A surface that mixes opposite charges with nonpolar side chains poses a demanding chemical problem: a binder must cover the oily groups while giving the polar ones partners to replace the water they lose. The site considered here, on a phage head-tail adapter protein, is such a surface, and the binder is an antibody Fv. All structures and binding outcomes are predicted from models of the complex rather than measured.

Target sequence: MRFEDRVDLIVQKVAKYNPVTEKKESVEKILPNIPCNSSALSRERVLAEFGEAYKDITVVRFNHELDIIPTHAILRGLRYRVADVRVYRHKTSIYLHEELLSGN

Starting Fv: VH: EVQLVESGGGLVKPGGSLKLSCAASGFTFSDYWMSWVRQSPEKRLEWVATISPDGDRKYYPDSVKGRFTISRDNAKNTLYLQMSSLRSDDTAIYYCTRAKQLSRALDYWGQGTILTVSS VL: DIVVTQSPKFMSTSAGDRVSITCKARQDDEMTINWYQQKPGQSPKLLIYRDDDRYTGVPDRFTGSGSGTDFTLTISSVQSEDVADYFCQQEYGYILTFGAGTKLELK

A model of the two together, with the target as the first chain:
């Protein structure tokens, strides 16, 4: 397994309600340019593990344990939501689906 | 202090139904994967259900799939297990459990509630 | 079916002894082994996760090890408070599978 890809990991926290804007405002912490292996999850596993609402899941793999729980990631210039984080034998896999743009 | 308190166990005839509850406190309930694990009279542990933090994804072994439904109410910090079509081999202590962050290891277990299925 | 085989089923030992409990599991890149202790009259408690990481507050005498299909919980110097049932548990994807357990007793 080769770790030739680079990913930015994002921890987006739900921020305090801002009474001035009348909105919840979020704060992001970015851990940039982390070496990883990435691939598409097979269609069979996408259906079994995430269901029919998900077309594609990208798996991003690390050869170490992450100390943080990422909420989003940037891979090859695209922003993703983290659907799941799994840690195996001193390895981490994160499962990404593409973030949909909000019209609201 | 993390606490998980199960309730709703009892004696049920085969084919019956029962709903278990688990009250959670001492942690941000909506951030955690939660599971139900049962322990038979022979002391064997068996996983029976897991639910994602937002409640959207649910997983079951074949032994209970189609008969058990896990659910959660994050506003009330409560986990549920709806059981139907109960069989004698469902007799067990049912534990509410919390998964550790970044793992599916179960780092907190309630005291359990007893389900007995007997004709 | 995923099968996790734990041995021995029973172990009788003396205080201060080194003991080992084994867990044979499916070989896969997407699996880990966790270990639990259940003292008499209590709920299970997490000891070891991710094959070899000690959970908070677990004494150093408890060590997880292993690779491939064979995993081991070692107690380097058994104490009287270690009398309990011990369970290994495989995580594979979203599936959790427990071993049958090992009862540890002192002579």
């Amino acid at each position: 397994m080769r770790f030739e890809d680079r990913v930015d990991l994002i921890v987006q926290k739900v921020a305090k309600y801002n009474p001035v804007t009348e909105k919840k405002e979020s704060v992001e912490k970015i851990l940039p340019n982390i070496p990883c292996n990435s691939s598409a999850l097979s269609r069979e596993r996408v259906l079994a593990e995430f269901g029919e609402a998900y077309k594609d899941i990208t798996v991003v793999r690390f050869n170490h344990e992450l100390d943080i729980i990422p909420t989003h990631a940037i891979l090859r210039g695209l922003r993703y939501r983290v659907a799941d984080v799994r840690v195996y034998r001193h390895k981490t896999s994160i499962y990404l689906h593409e973030e949909l743009l909000s019209g609201n | 202090e993390v606490q998980l308190v199960e309730s709703g166990g009892g004696l049920v005839k085969p084919g019956g139904s029962l709903k278990l509850s688990c009250a959670a406190s001492g942690f941000t309930f909506s951030d955690y994967w939660m599971s139900w694990v049962r322990q038979s009279p022979e002391k064997r542990l068996e996983w029976v259900a897991t639910i994602s933090p937002d409640g959207d994804r649910k997983y079951y072994p074949d032994s209970v799939k189609g008969r058990f439904t896990i659910s959660r109410d994050n506003a009330k910090n409560t986990l549920y297990l709806q059981m139907s079509s109960l069989r004698s081999d469902d007799t067990a202590i049912y534990y509410c459990t919390r998964a550790k962050q970044l793992s599916r290891a179960l780092d907190y277990w309630g005291q359990g509630t007893i389900l007995t299925v007997s004709s | 079916d995923i099968v996790v085989t734990q041995s021995p089923k029973f172990m009788s030992t003396s205080a201060g002894d080194r003991v080992s409990i084994t867990c044979k599991a499916r070989q896969d890149d997407e699996m880990t082994i966790n270990w639990y202790q259940q003292k008499p009259g209590q709920s299970p408690k997490l000891l070891i996760y991710r094959d070899d990481d000690r959970y908070t507050g677990v004494p150093d005498r408890f060590t997880g090890s292993g690779s491939g299909t064979d995993f081991t919980l070692t107690i380097s110097s058994v104490q009287s408070e270690d009398v309990a049932d011990y369970f290994c548990q495989q995580e594979y994807g979203y599936i959790l599978t427990f071993g049958a357990g090992t009862k540890l007793e002192l002579k």

Numbering runs sequentially along each chain. Antibody residues are marked heavy or light, and all others belong to the target.

In the starting design, heavy Leu102 lies against Asp67, Ile68, Ile69, Val85 and Val87. Salt bridges join heavy Arg104 to Asp84, light Glu30 to Arg45, and light Arg50 to Glu65. Each trial modifies the best design so far, called the baseline, and is compared with it.

Trial 1 makes light D29Y/Y94I, and predicted affinity falls sharply. Light Asp29 only grazes Tyr88 and Lys91, but light Tyr94, in CDR-L3, rests on Glu49 and hydrogen-bonds to Asp84 and Arg86. An isoleucine side chain cannot form those bonds, which is a plausible cause. However, the mutant cannot be placed reliably on the target, and the mutations cannot be judged separately.

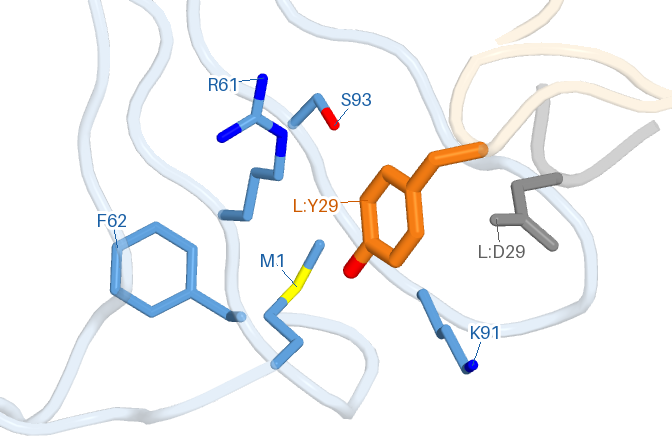
Light D29Y is shown with target Met1, Arg61, Phe62, Lys91 and Ser93, the old side chain in gray, the new in orange and the target residues in blue. Dashes in these pictures mark polar contacts in a single prediction; a bond that most other predictions lack is treated as absent in the text.

Trial 2 pairs heavy L102P with light D52Y, for a large predicted loss. Light Asp52 has no stable contact, so suspicion falls on the CDR-H3 leucine. Proline would shorten its nonpolar reach and constrain the loop, although no dependable model of the complex emerges to confirm this.

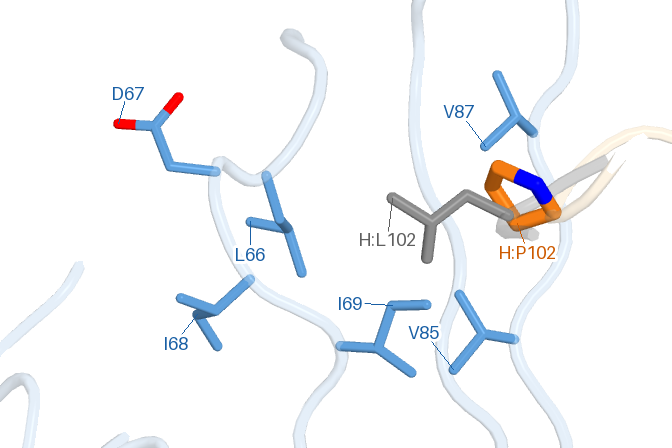
Heavy L102P is shown with target Asp67, Ile68, Ile69, Val85 and Val87.

In trial 3, light T32N/G93L is predicted to improve binding. Light Thr32, in CDR-L1, simply leans on Tyr88; asparagine keeps that contact and adds hydrogen bonds to the backbone of Val87 and Arg89. Light Leu93 brushes Arg45, Glu49, Arg86 and Tyr88, where glycine brushed only Arg86. Heavy Leu102 also trades its contacts with Asp67 and Ile68 for a main-chain hydrogen bond to Val87. The new backbone bonds may explain the gain, though neither mutation is tested alone. Both enter the baseline.

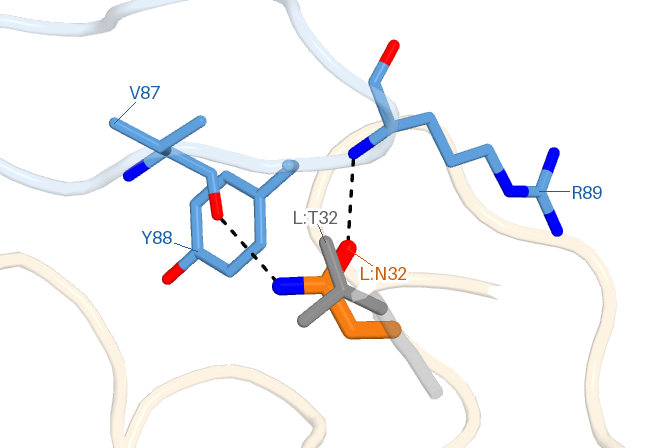
Light T32N is shown with target Val87, Tyr88 and Arg89.

Trial 4, heavy Q101R, leaves predicted affinity about the same. In this baseline the CDR-H3 glutamine has no persistent contact, whereas arginine reaches Ile69. That extra packing apparently offers little, and glutamine stays.

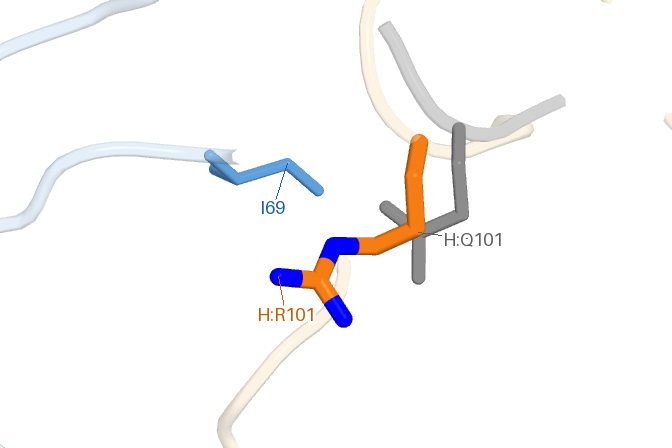
Heavy Q101R is shown with target Ile69.

With light N32R in trial 5, predicted affinity rises. Arginine retains the Val87 backbone bond and the Tyr88 contact but gives up the bond to Arg89. Elsewhere, heavy Arg57 gains contact with Tyr54, and heavy Arg104 no longer sits near the like charge of Arg86, while heavy Leu102 loses its main-chain bond. Arginine's flat, charged tip suits an aromatic neighbor, but the benefit could also come from these wider adjustments. The mutation is kept.

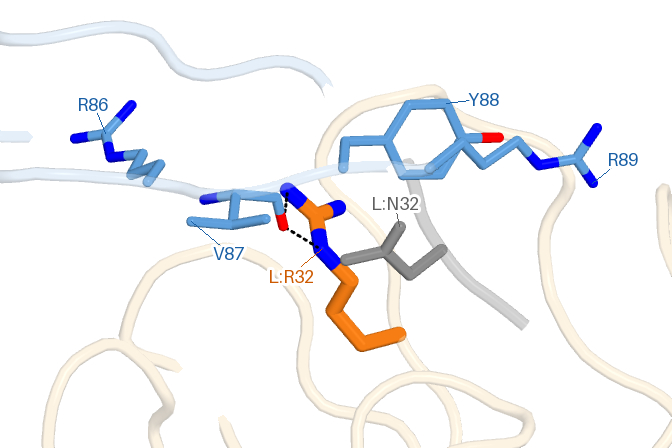
Light N32R is shown with target Arg86, Val87, Tyr88 and Arg89.

Trial 6 combines heavy R104N with light E30Q and is predicted to impair binding severely. In the baseline, heavy Arg104 pairs with Asp84, and light Glu30 with both Arg45 and Arg86. Neutral amides can hydrogen-bond but cannot form salt bridges, which may be why the mutant finds no convincing position on the target.

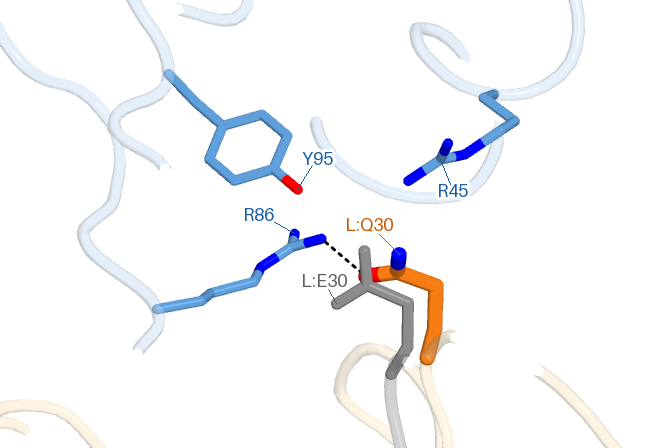
Light E30Q is shown with target Arg45, Arg86 and Tyr95.

Heavy L102M/R104F, in trial 7, brings a steep predicted loss. Methionine could in principle replace leucine against Ile69, Val85 and Val87, whereas phenylalanine offers Asp84 no countercharge. The missing salt bridge is the likelier cause, but the modeled complex is too uncertain to show new contacts.

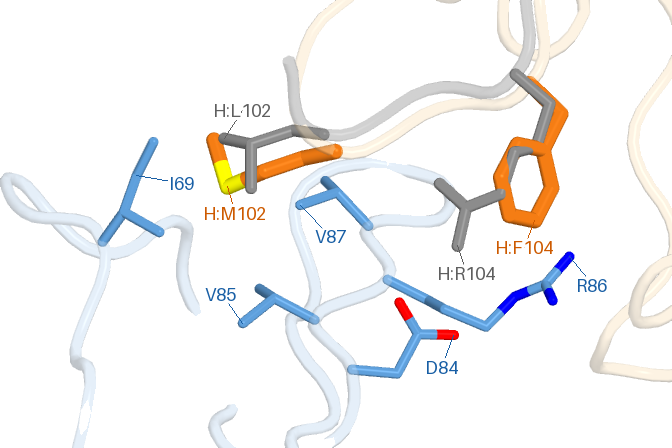
Heavy L102M/R104F is shown with target Ile69, Asp84, Val85, Arg86 and Val87.

Trial 8 introduces heavy L102F and light D29W, and predicted affinity falls far below the baseline. The leucine occupies the nonpolar patch, and the CDR-L1 aspartate now rests against Tyr88. Bulky rings might crowd either location, although without a trustworthy placement this remains conjecture.

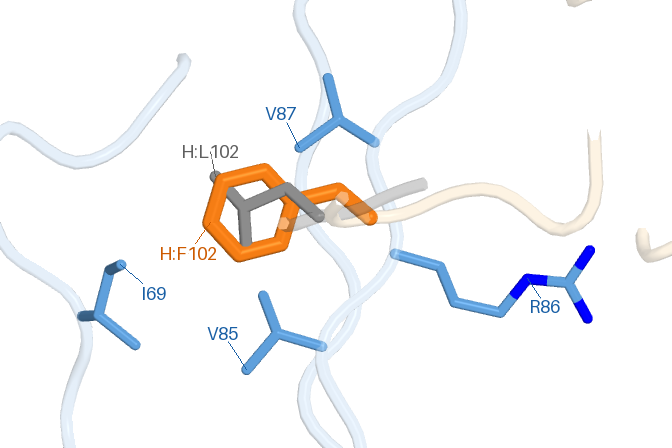
Heavy L102F is shown with target Ile69, Val85, Arg86 and Val87.

In trial 9, heavy R57K with light E30D is predicted to diminish binding greatly. Heavy Arg57, in CDR-H2, lies against Phe50 and Tyr54 and bonds to the Ala83 backbone, while light Glu30 bridges Arg45 and Arg86. Both charges survive, yet no clear binding geometry does. Shape and reach probably matter too: lysine lacks arginine's planar group, and aspartate is shorter than glutamate.

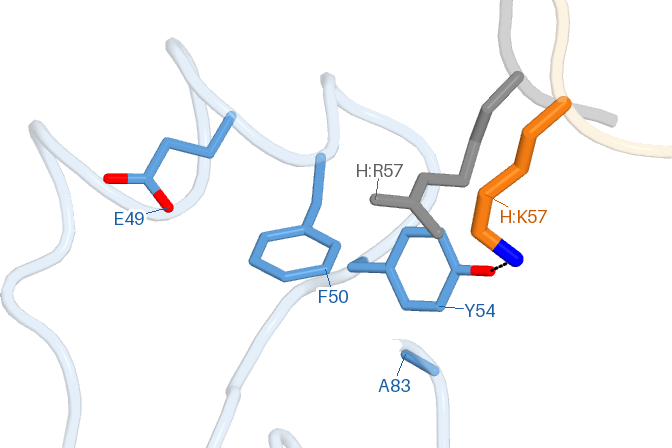
Heavy R57K is shown with target Glu49, Phe50, Tyr54 and Ala83.

Trial 10 tests heavy W33Y, giving a large predicted loss. The CDR-H1 tryptophan has no consistent target contact. Tyrosine skims Ala83 and Asp84, and light Tyr94 stops packing against Asp84. These small changes do not explain so large an effect; perhaps tryptophan supports the neighboring loops.

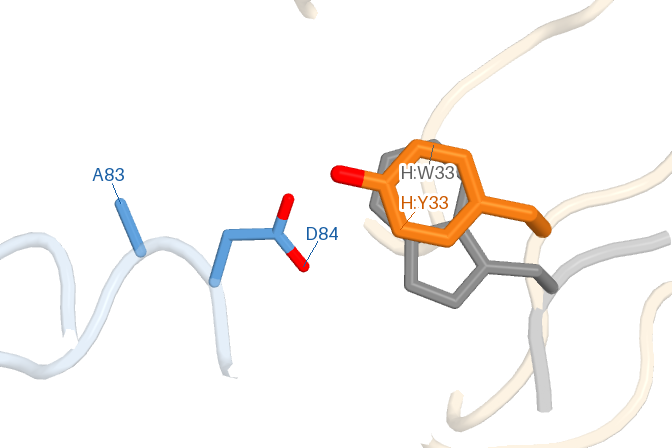
Heavy W33Y is shown with target Ala83 and Asp84.

Trial 11, heavy L102M with light M31T, is predicted to boost binding, and both mutations join the baseline. Heavy Met102 covers Ile69 and Val85 but loses Val87, while light residue 31 only grazes Tyr88 before and after. The contacts leave the gain unexplained, and neither mutation can claim it alone. Methionine is evidently acceptable here, however, which strengthens the case against heavy R104F in trial 7.

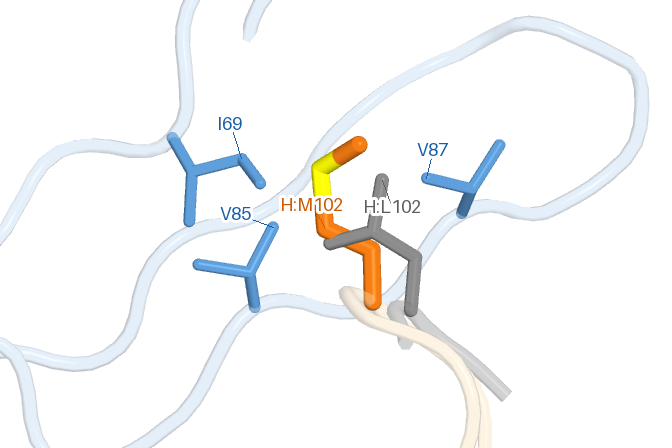
Heavy L102M is shown with target Ile69, Val85 and Val87.

When trial 12 makes heavy R104K and light R32W, predicted affinity falls steeply. Lysine may not reproduce arginine's pairing with Asp84, and tryptophan may fit poorly where arginine meets Tyr88 and the Val87 backbone. The mutant's orientation is unresolved, so either could be responsible.

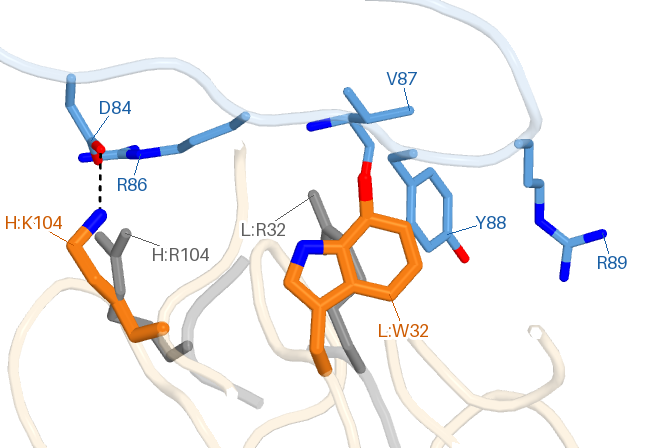
Light R32W and heavy R104K are shown with target Asp84, Arg86, Val87, Tyr88 and Arg89.

Trial 13 joins heavy M102V to light D29S, and the predicted loss is large. Valine keeps Ile69 and Val85 and regains Val87, whereas serine makes only glancing contact with Tyr88, against which aspartate had packed. The cause could be that weakened contact or the effect of branched valine on its loop. Touching more of the nonpolar patch is no guarantee of a better design.

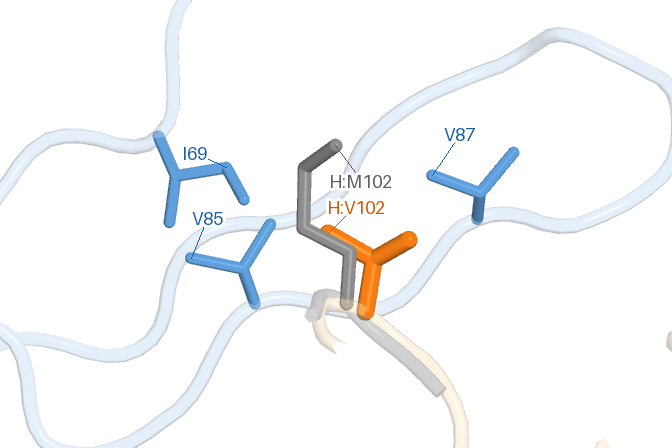
Heavy M102V is shown with target Ile69, Val85 and Val87.

In trial 14, light R50T is predicted to impair binding strongly. The CDR-L2 arginine pairs with Glu65 and covers Val87; short, neutral threonine loses the salt bridge and scarcely reaches the valine. Light Arg32 also loses its backbone bond, and light Asp29 its packing. New hydrogen bonds from heavy Met102 to Val87 and light Asp51 to Tyr88 apparently cannot compensate. This single mutation isolates the value of light Arg50.

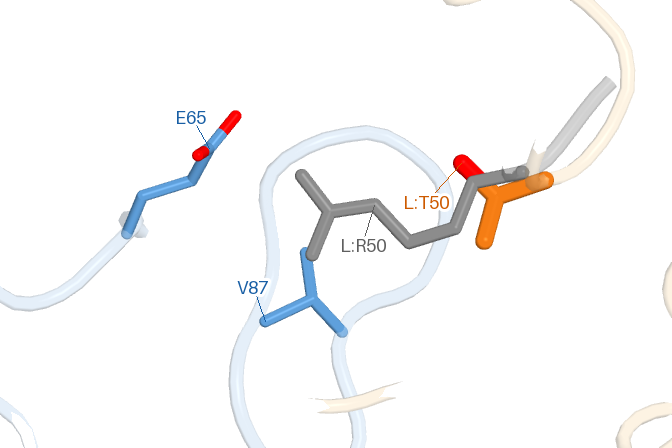
Light R50T is shown with target Glu65 and Val87.

Trial 15 combines heavy R57Y with light R32S, and predicted affinity falls sharply. Tyrosine retains Phe50 and Tyr54, and exchanges the Ala83 backbone bond for packing there and a bond to His97. Serine loses the Val87 bond and most contact with Tyr88, while light Tyr94 lets go of Asp84. The lost bonds along this target strand plausibly outweigh the new contacts.

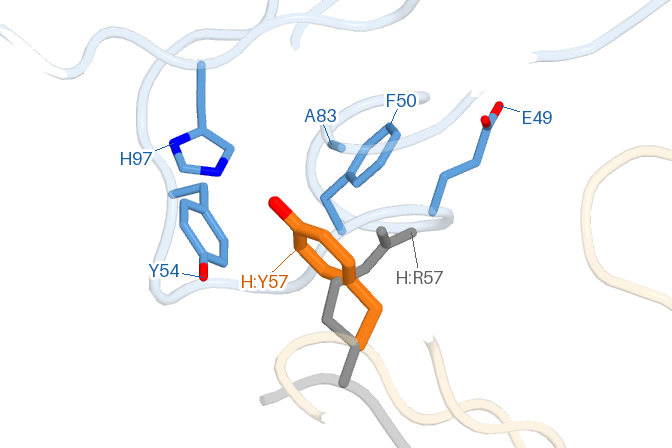
Heavy R57Y is shown with target Glu49, Phe50, Tyr54, Ala83 and His97.

The best design is that of trial 11, carrying heavy L102M and light M31T/T32R/G93L. Its predicted gain over the start is large, and its interface is modeled with moderate confidence.

Final Fv: VH: EVQLVESGGGLVKPGGSLKLSCAASGFTFSDYWMSWVRQSPEKRLEWVATISPDGDRKYYPDSVKGRFTISRDNAKNTLYLQMSSLRSDDTAIYYCTRAKQMSRALDYWGQGTILTVSS VL: DIVVTQSPKFMSTSAGDRVSITCKARQDDETRINWYQQKPGQSPKLLIYRDDDRYTGVPDRFTGSGSGTDFTLTISSVQSEDVADYFCQQEYLYILTFGAGTKLELK

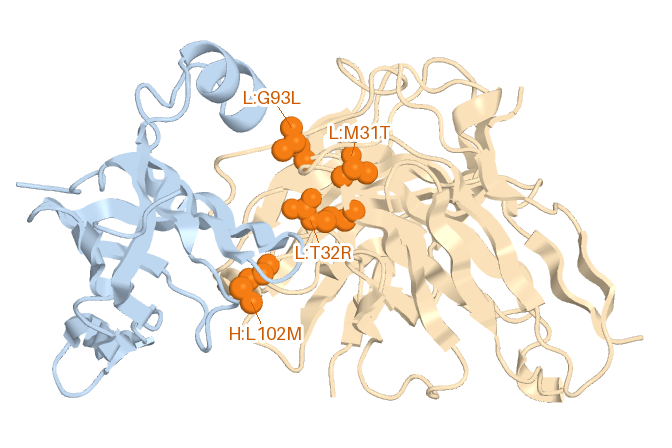
The whole final complex is shown with the target in pale blue, the binder in pale orange and the side chains that differ from the start as orange spheres.

The predictions favor a binder that engages the target strand from Ala83 to Tyr88 and matches the charges around it. That means arginine at light 50 for Glu65, arginine at heavy 104 for Asp84, and glutamate at light 30 for Arg45 and Arg86, though only the first is tested alone. They also favor side chains that pack and hydrogen-bond at once: arginine at light 32 and heavy 57, and tyrosine at light 94. The patch around Ile69 and Val85 appears to suit methionine or leucine at heavy 102.

Tryptophan at heavy 33 and aspartate at light 29 are worth retaining, as are threonine at light 31 and leucine at light 93, whose separate contributions are unknown. The changes to avoid, on evidence largely from paired mutations, are neutralizing the salt bridges, placing proline, valine or phenylalanine at heavy 102, and assuming that side chains of equal charge are interchangeable.